The binder covered a patch of a bacterial CRM domain-containing protein where helices rich in lysine and arginine lie beside strands and their connecting loops. All structures here were computed, and each effect on binding was a prediction drawn from a model's assessment of the interface, not a measurement.

Target sequence: MTSSNADKKHLRRLGHNLKPVVTVAGNGLTENVTNEIERALTDHELIKIKLVAEDRDAKKALTNTICTGHNATLVQSIGHMLLIYRKAKTPDPRLSNLLR

Starting design, a 73-residue minibinder: EEFDDEELDALADLIEYLREQGHRPRDLRREFMREMGIDPRDRSPRARRYRRMDERDLEEAIRELRERGRYRD

Here is the predicted structure of the unmutated complex.
């Protein structure tokens, strides 16, 4: 499994039409938010998250926590949007944003 | 705070994508704000506060991309 620059560019193009699956706001990474992110990665592999943070440093810290905690690859982070990827062992072609 | 190189590369890729979709230069700012998670139709005080911050950050990023030759009005 590789996350080369060419792969990330392809994933960014797939991601532009995605709506965020969850918003991480002032309560941060609650148990409910964490469970939703994990479920979304398992189902869809490529997901978009809206981050409402106080500044760029807070956004970067949340981004690192999410990617490390869910073992996901950072594909894109601009503005309030985070696009992350984790390949499923057995992707469901009905749910995966790479296969649909 | 300024966009780092990875963020600038992502914005440049977004510019390429939006131009491929037929967006005109004047429409790109609206589409940037949408792709950055800014809803221009959300008039709540919270959304207005974030919009002002994001507009400033976007203008700085556009300035940087112009210096690198990756953006033209």
């Amino acid at each position: 499994m590789t996350s080369s620059n060419a792969d990330k560019k392809h994933l960014r193009r797939l991601g532009h039409n995605l709506k965020p699956v969850v918003t991480v706001a002032g309560n941060g990474l609650t148990e409910n938010v964490t469970n939703e992110i994990e479920r979304a990665l398992t189902d869809h592999e490529l997901i978009k998250i809206k981050l409402v943070a106080e500044d760029r440093d807070a956004k970067k810290a949340l981004t690192n926590t999410i990617c490390t905690g869910h073992n996901a690859t950072l594909v894109q982070s601009i503005g309030h949007m985070l696009l992350i990827y984790r390949k499923a062992k057995t992707p469901d072609p009905r749910l995966s944003n790479l296969l649909r | 705070e300024e966009f780092d190189d990875e963020e600038l590369d992502a914005l440049a890729d977004l510019i390429e994508y939006l131009r491929e979709q037929g967006h005109r230069p004047r429409d790109l700012r609206r589409e940037f704000m949408r792709e950055m998670g800014i809803d221009p139709r959300d008039r709540s005080p919270r959304a207005r506060r974030y919009r002002r911050m994001d507009e400033r950050d976007l203008e700085e990023a556009i300035r940087e991309l112009r210096e690198r030759g990756r953006y033209r009005d």

Binder helix 1 faced target K9, R12, R13 and H16 and reached the strand bearing Q76 and I78. The end of binder helix 2 met the target's G79–H80 loop, while helix 3 touched target V52, R56 and H80. Each variant was made from, and compared with, the incumbent, the best design up to that point.

## Variant 1

D4S, M36F and G37S came together. Binder D4 had formed a salt bridge with target K60. M36 had rested on target G79 and shared a backbone hydrogen bond with H80, while the backbone of binder G37 bonded to target K50.

The variant ranked worse and was dropped. It could not be placed reliably on the target, so contacts offered no explanation. Losing a charge or glycine's backbone freedom may have contributed.

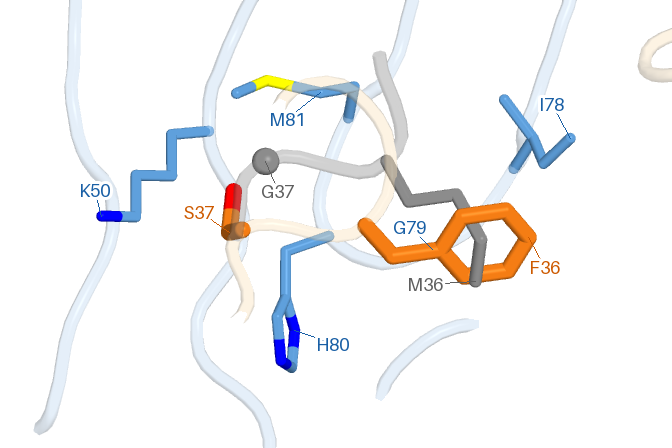
M36F and G37S, with old side chains in gray, new ones in orange, and target K50, I78, G79, H80 and M81 in blue. Throughout, dashed lines are the polar contacts of just the one model drawn; the text counts only contacts that most of the models share.

## Variant 2

E1W replaced a residue that lay against target R56 and hydrogen-bonded to it through the backbone. Y17N removed a ring resting on target H16.

The pair ranked about level with the start, which remained the incumbent. W1 still leaned on target R56, although binder F3 no longer did, and the new asparagine only grazed target R13. Either the lost contacts mattered little or the substitutions offset each other.

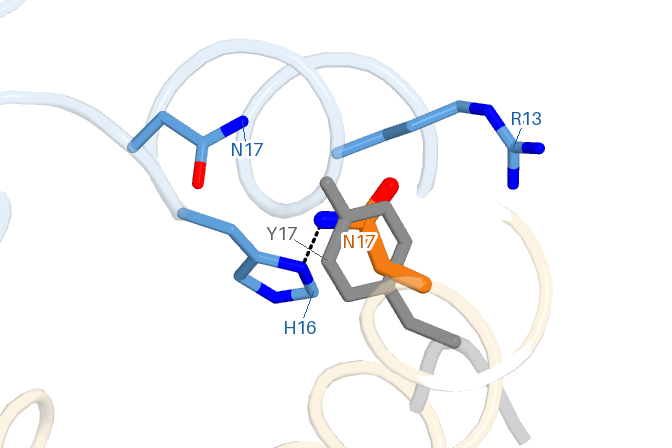
Binder Y17N with target R13, H16 and N17.

## Variant 3

This variant combined E1D, L14K and D57E. Binder E1 and D57 had both engaged target R56, the latter through a salt bridge, and L14 had touched target H16.

It ranked worse and was set aside, with no dependable binding geometry. A lysine facing a basic helix was a plausible liability, but it was not tested alone.

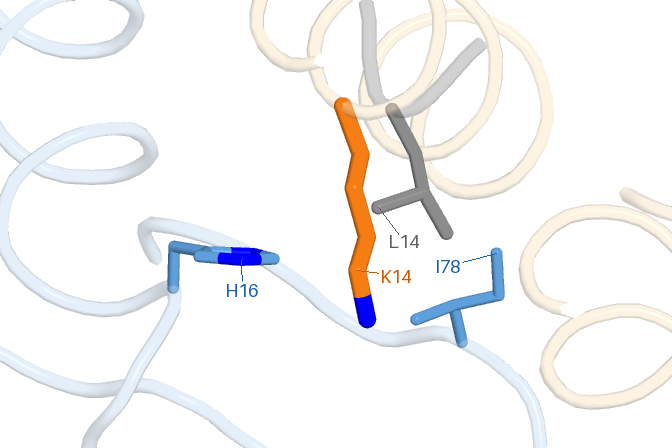
L14K with target H16 and I78.

## Variant 4

M53Q changed a helix 3 methionine that had only brushed target E54.

This single substitution ranked far better and became the incumbent. Q53 itself just skimmed target R56, but helix 1 shifted its contacts: D9 gained a salt bridge to target R12, D13 settled against that arginine, and A10 met target I78 as L11 drew away. A polar amide may suit these charged surroundings better than methionine, though its own contacts did not explain so large a gain.

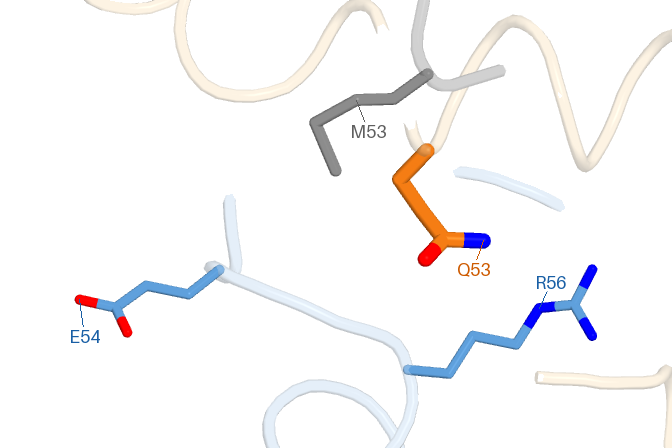
M53Q with target E54 and R56.

## Variant 5

E35D shortened a helix 2 glutamate that lay against target H16 and hydrogen-bonded to it.

The shorter acid ranked worse and was not kept. D35 retained both interactions and added a salt bridge to target K48. Helix 1 gained some packing, but binder D9, G37 and Y50 lost their respective contacts with target R12, K50 and E54. Those losses may have outweighed the gains.

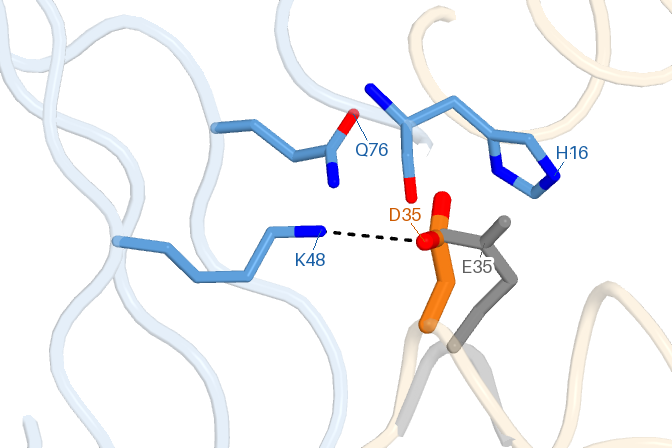
E35D with target H16, K48 and Q76.

## Variant 6

E35N altered the same partner of target H16, while F3D replaced a loop phenylalanine lying on target R56.

Together they ranked far worse, leaving the incumbent in place. D3 paired with target K60 in place of binder D4, and N35 made only glancing contacts. Helix 1 also lost salt bridges to target R12 and R13. Weakening at several sites probably added up.

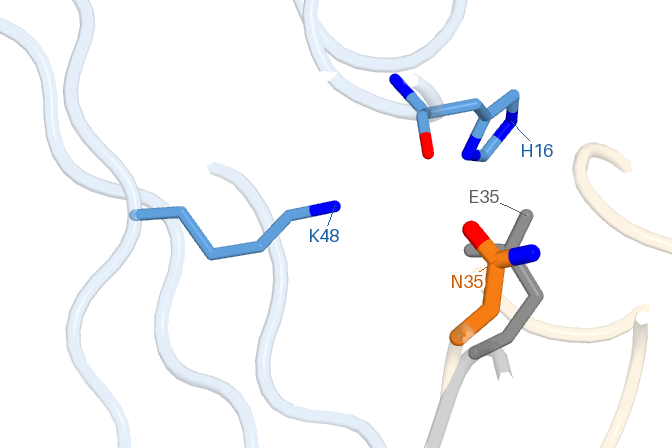
E35N with target H16 and K48.

## Variant 7

Next came M36S, Y50Q and E60K. Binder M36 had covered target I78 and G79, and Y50 had spread across target V52, A53, E54 and H80. Binder E60 had no lasting target contact.

The combination ranked worse and was discarded. S36 kept only the backbone bond to target H80, and Q50 touched only that histidine. Reduced packing was a likely cause, although the charge reversal could also have hurt against a basic target.

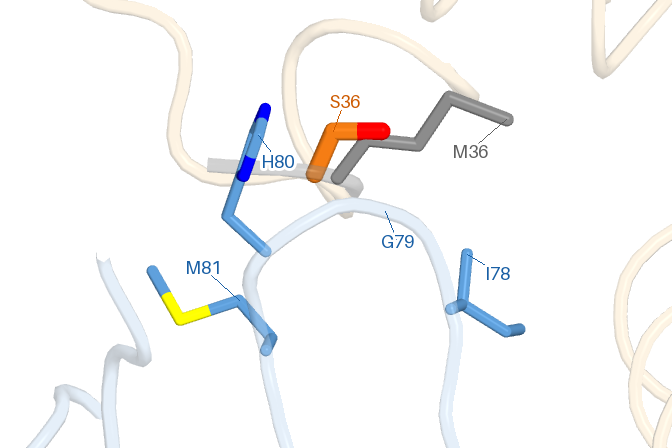
M36S with target I78, G79, H80 and M81.

## Variant 8

D57E lengthened a helix 3 acid that was salt-bridged to target R56.

The ranking was essentially unchanged, and the incumbent stayed. E57 preserved the bridge, while binder D9 lost its link to target R12 and G37 its bond to target K50. Either acid appeared adequate in this background.

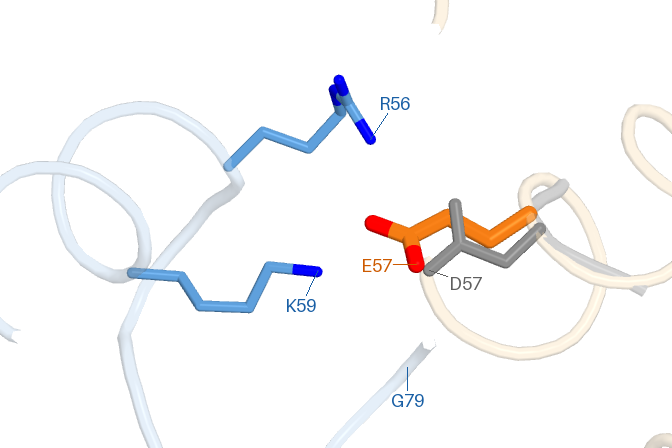
D57E with target R56, K59 and G79.

## Variant 9

Q53D put an acid where the binder's glutamine had lightly touched target R56.

Aspartate ranked worse, so glutamine was retained. D53 found no steady partner, and salt bridges from binder D4, D9 and E16 disappeared. Polarity alone was apparently insufficient here. Aspartate may have been too short, or poorly suited to the nearby negative charge of target E54.

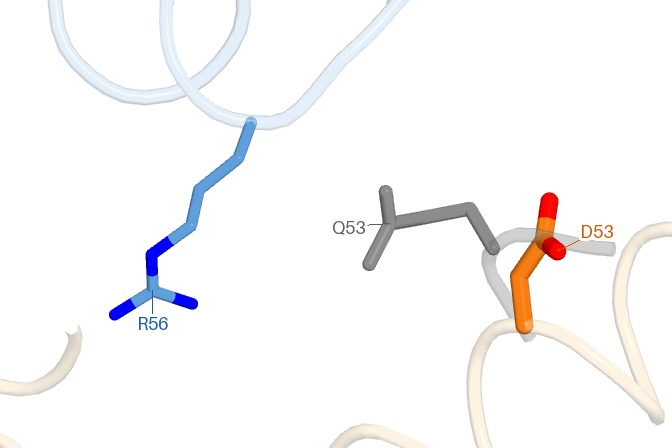
Q53D with target R56.

## Variant 10

L11F, E35D and M36F were combined. Binder L11 had scarcely reached target I78, E35 had bonded to target H16, and M36 had lain over target I78 and G79.

The trio ranked better and was carried forward. F11 pressed against target I78, and F36 spanned target H16, Q76, I78 and M81 while keeping the backbone bond to H80. D35 still held target H16. Since E35D alone had ranked worse, fuller aromatic coverage of the strands was the likelier benefit. M36F had also appeared in variant 1, so its value may depend on the accompanying residues.

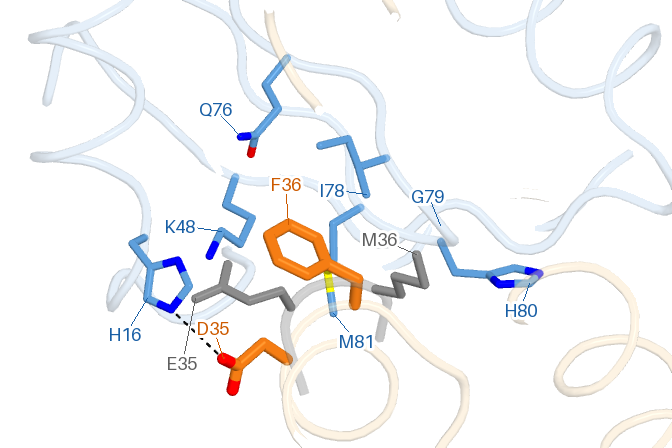
M36F and E35D with target H16, K48, Q76, I78, H80 and M81.

## Variant 11

E7I removed an acid bridging target R56 and K60, and F32V shrank a helix 2 side chain resting on target I78.

This variant ranked far worse and was dropped. I7 merely brushed target S77, V32 had no stable contact, and binder F36 slipped off target H16. Lost charge pairing and thinner hydrophobic cover were both plausible causes and could not be separated.

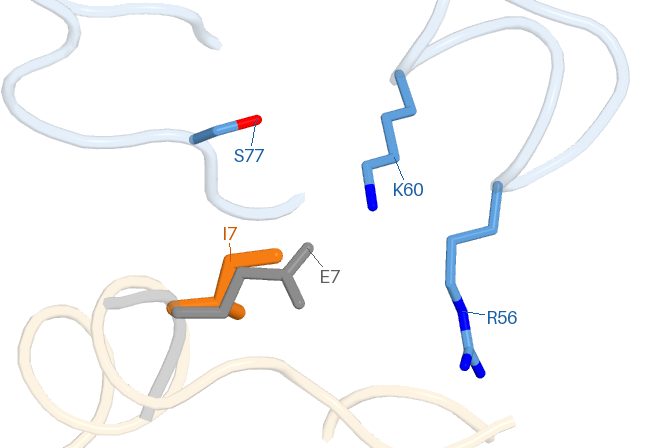
E7I with target R56, K60 and S77.

## Variant 12

A10L enlarged an alanine tucked against target R12 and I78. F36N replaced the ring spanning target H16, Q76, I78 and M81.

The result ranked far worse, and neither substitution was kept. N36 retained only target I78 and the backbone bond to H80. L10 added contact with target Q76, but binder E6 lost its bridges to target K8 and R12. Leucine may have displaced helix 1, while asparagine covered less of the strands.

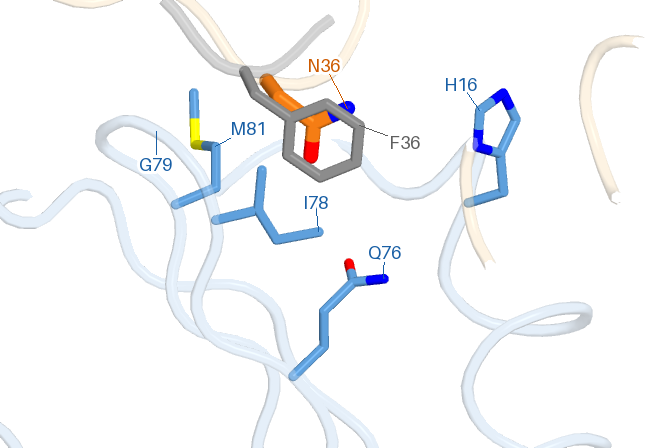
F36N with target H16, Q76, I78, G79 and M81.

## Variant 13

A10V revisited the alanine beside target R12 and I78, and E16D shortened an acid paired with target K9 and R13.

Against the incumbent, which stayed, they ranked far worse. V10 touched target R12 and Q76 but not I78, D16 hardly reached its former partners, and binder E6 lost its bridge to target R12. Crowding at position 10 or insufficient reach at 16 could have been responsible, and both new residues also favor helices less.

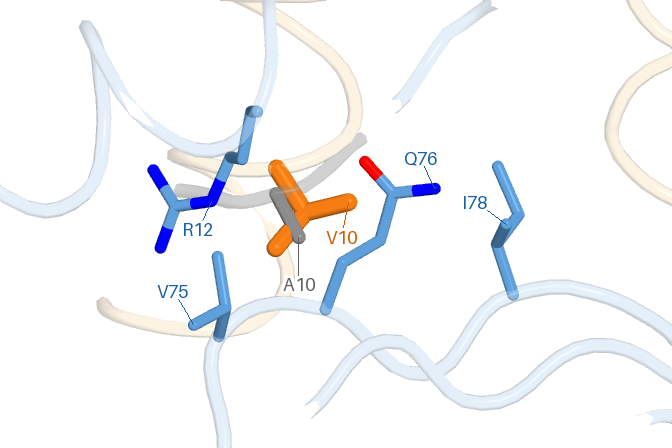
A10V with target R12, V75, Q76 and I78.

## Variant 14

E6D was paired with D57E. Binder E6 had lain along target K8 and bridged K8 and R12, while binder D57 by now only grazed target R56.

The pair ranked better, giving a new incumbent. D6 kept both bridges, and E57 formed a salt bridge with target K59 and a hydrogen bond to the G79 backbone. The added reach may have helped, but D57E alone had been neutral earlier, so the gain could reflect E6D or the changed background.

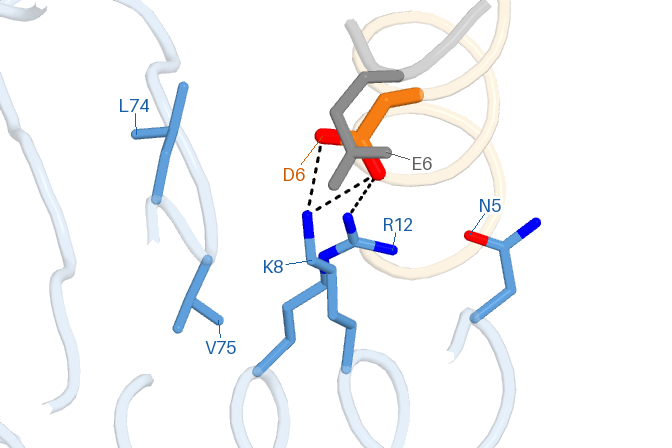
E6D with target N5, K8, R12, L74 and V75.

## Variant 15

The substitutions were E7L, L14F and D54R. Binder E7 had been in slight contact with target K60, L14 had rested on target I78, and D54 had sat against target G79 while hydrogen-bonding to H80.

They ranked far worse and were abandoned. F14 met target H16, but L7 and R54 made only marginal contacts, and the bond from position 54 to target H80 was gone. Removing two acids and adding an arginine probably suited this basic surface poorly.

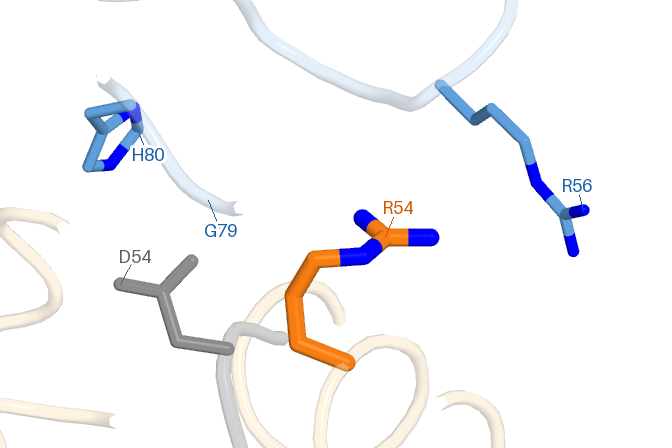
D54R with target R56, G79 and H80.

## Variant 16

E1D changed a terminal residue that now had no steady partner, and L14W enlarged the leucine on target I78.

This variant ranked better and took over as incumbent. D1 remained free, and W14 only skimmed target H16 and I78. Elsewhere, binder A10 gained contact with target Q76 and F32 with target G79, while F36 and Y50 each lost some packing. The new residues' own contacts did not explain the improvement, which may have come from a small repositioning.

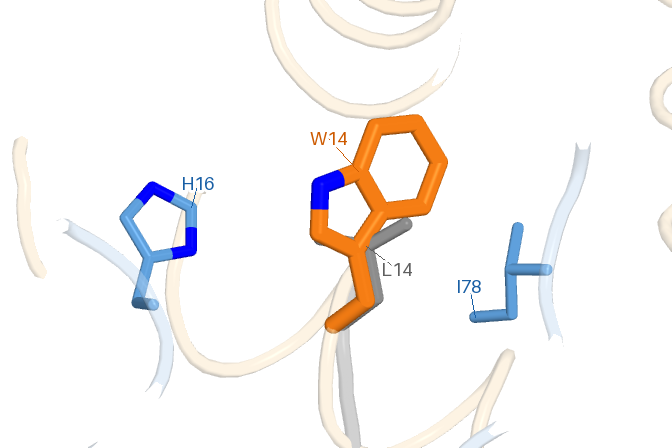
L14W with target H16 and I78.

## Variant 17

E20Y replaced a helix 1 glutamate salt-bridged to target R13.

It ranked about the same and was not adopted. Y20 made no persistent contact, and binder E16 also lost its bridge to target R13. Pairing with this arginine therefore seemed to contribute little.

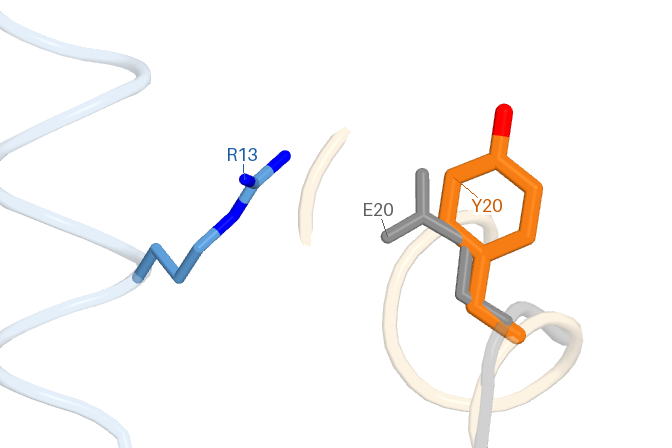
E20Y with target R13.

## Variant 18

D13P, E16A and E20M changed a row of helix 1 acids. D13 had nestled against and bridged target K9 and R12, E16 had paired with target K9 and R13, and E20 with target R13.

The variant ranked far worse and was dropped. No trustworthy placement emerged from which to read contacts. Likely causes were the loss of complementary charge and the proline, which interrupts a helix's backbone hydrogen bonding.

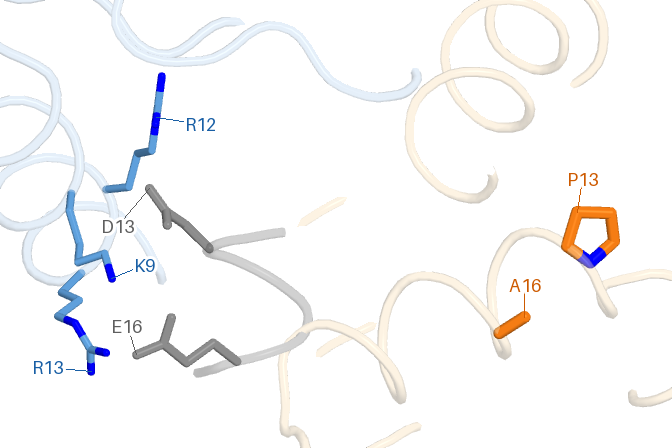
D13P and E16A, overlaid on the incumbent's pose, with target K9, R12 and R13.

## Variant 19

E20Q, F36H and E57I were made together. Binder E20 had paired with target R13, F36 had covered target Q76, I78 and M81, and E57 had bonded to the backbone of target G79.

This set ranked far worse and was not retained. H36 kept only target I78 and the backbone bond to H80, while Q20 and I57 had no stable partners. Because variant 17 had tolerated losing E20, the smaller, more polar ring at 36 and the missing acid at 57 were the stronger suspects.

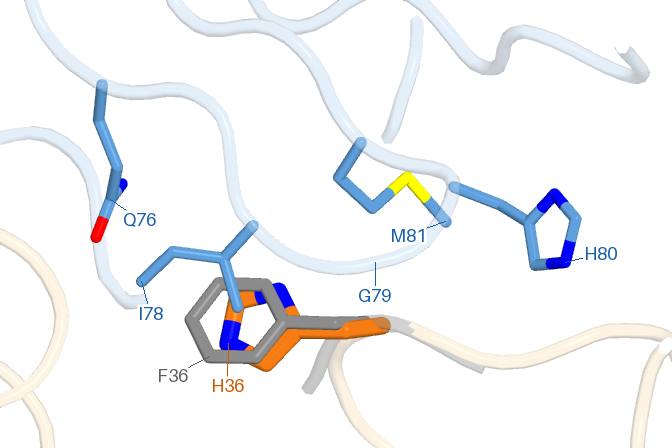
F36H with target Q76, I78, G79, H80 and M81.

## The final design

Variant 16 was the best overall and ranked far better than the start, with a confidently predicted interface. It carried E1D, E6D, L11F, L14W, E35D, M36F, M53Q and D57E.

Final sequence: DEFDDDELDAFADWIEYLREQGHRPRDLRREFMRDFGIDPRDRSPRARRYRRQDERELEEAIRELRERGRYRD

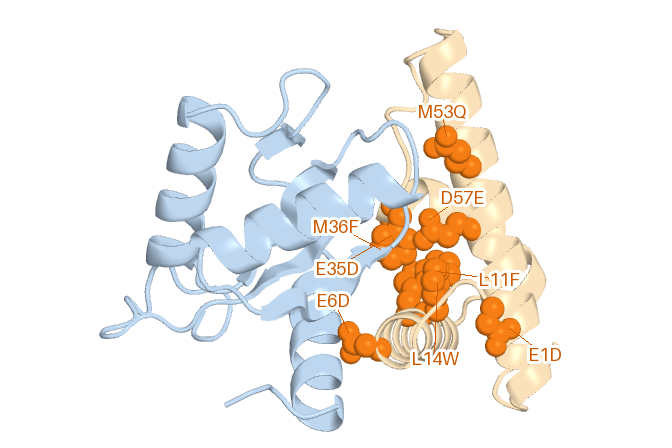
The whole final complex, with the target in pale blue, the binder in pale orange and side chains that differ from the start as orange spheres.

## What the predictions favored

The predictions favored a hydrophobic center around target I78, supplied by binder F11, F32 and F36, with a small alanine at position 10. Position 36 also formed a backbone bond to target H80, but variants with serine, asparagine or histidine there kept that bond and still ranked worse or far worse. Broad side-chain coverage therefore seemed to matter too.

Along the target's K8, K9 and R12, the favored binder presented acids at positions 6, 13 and 16, whereas the acid at 20 was replaceable. On helix 3, the clearest preference was glutamine at 53 over methionine or aspartate. Nearby, the best design used Y50 to cover target V52 and H80, D54 to bond to target H80, and E57 to reach the backbone of target G79.

The predictions argued against enlarging binder position 10, shrinking the aromatics at 32, 36 or 50, making position 7 hydrophobic, placing proline in helix 1, and adding positive charge. These cautions came from combined substitutions, so each was less certain than the preference at position 53, which was tested alone.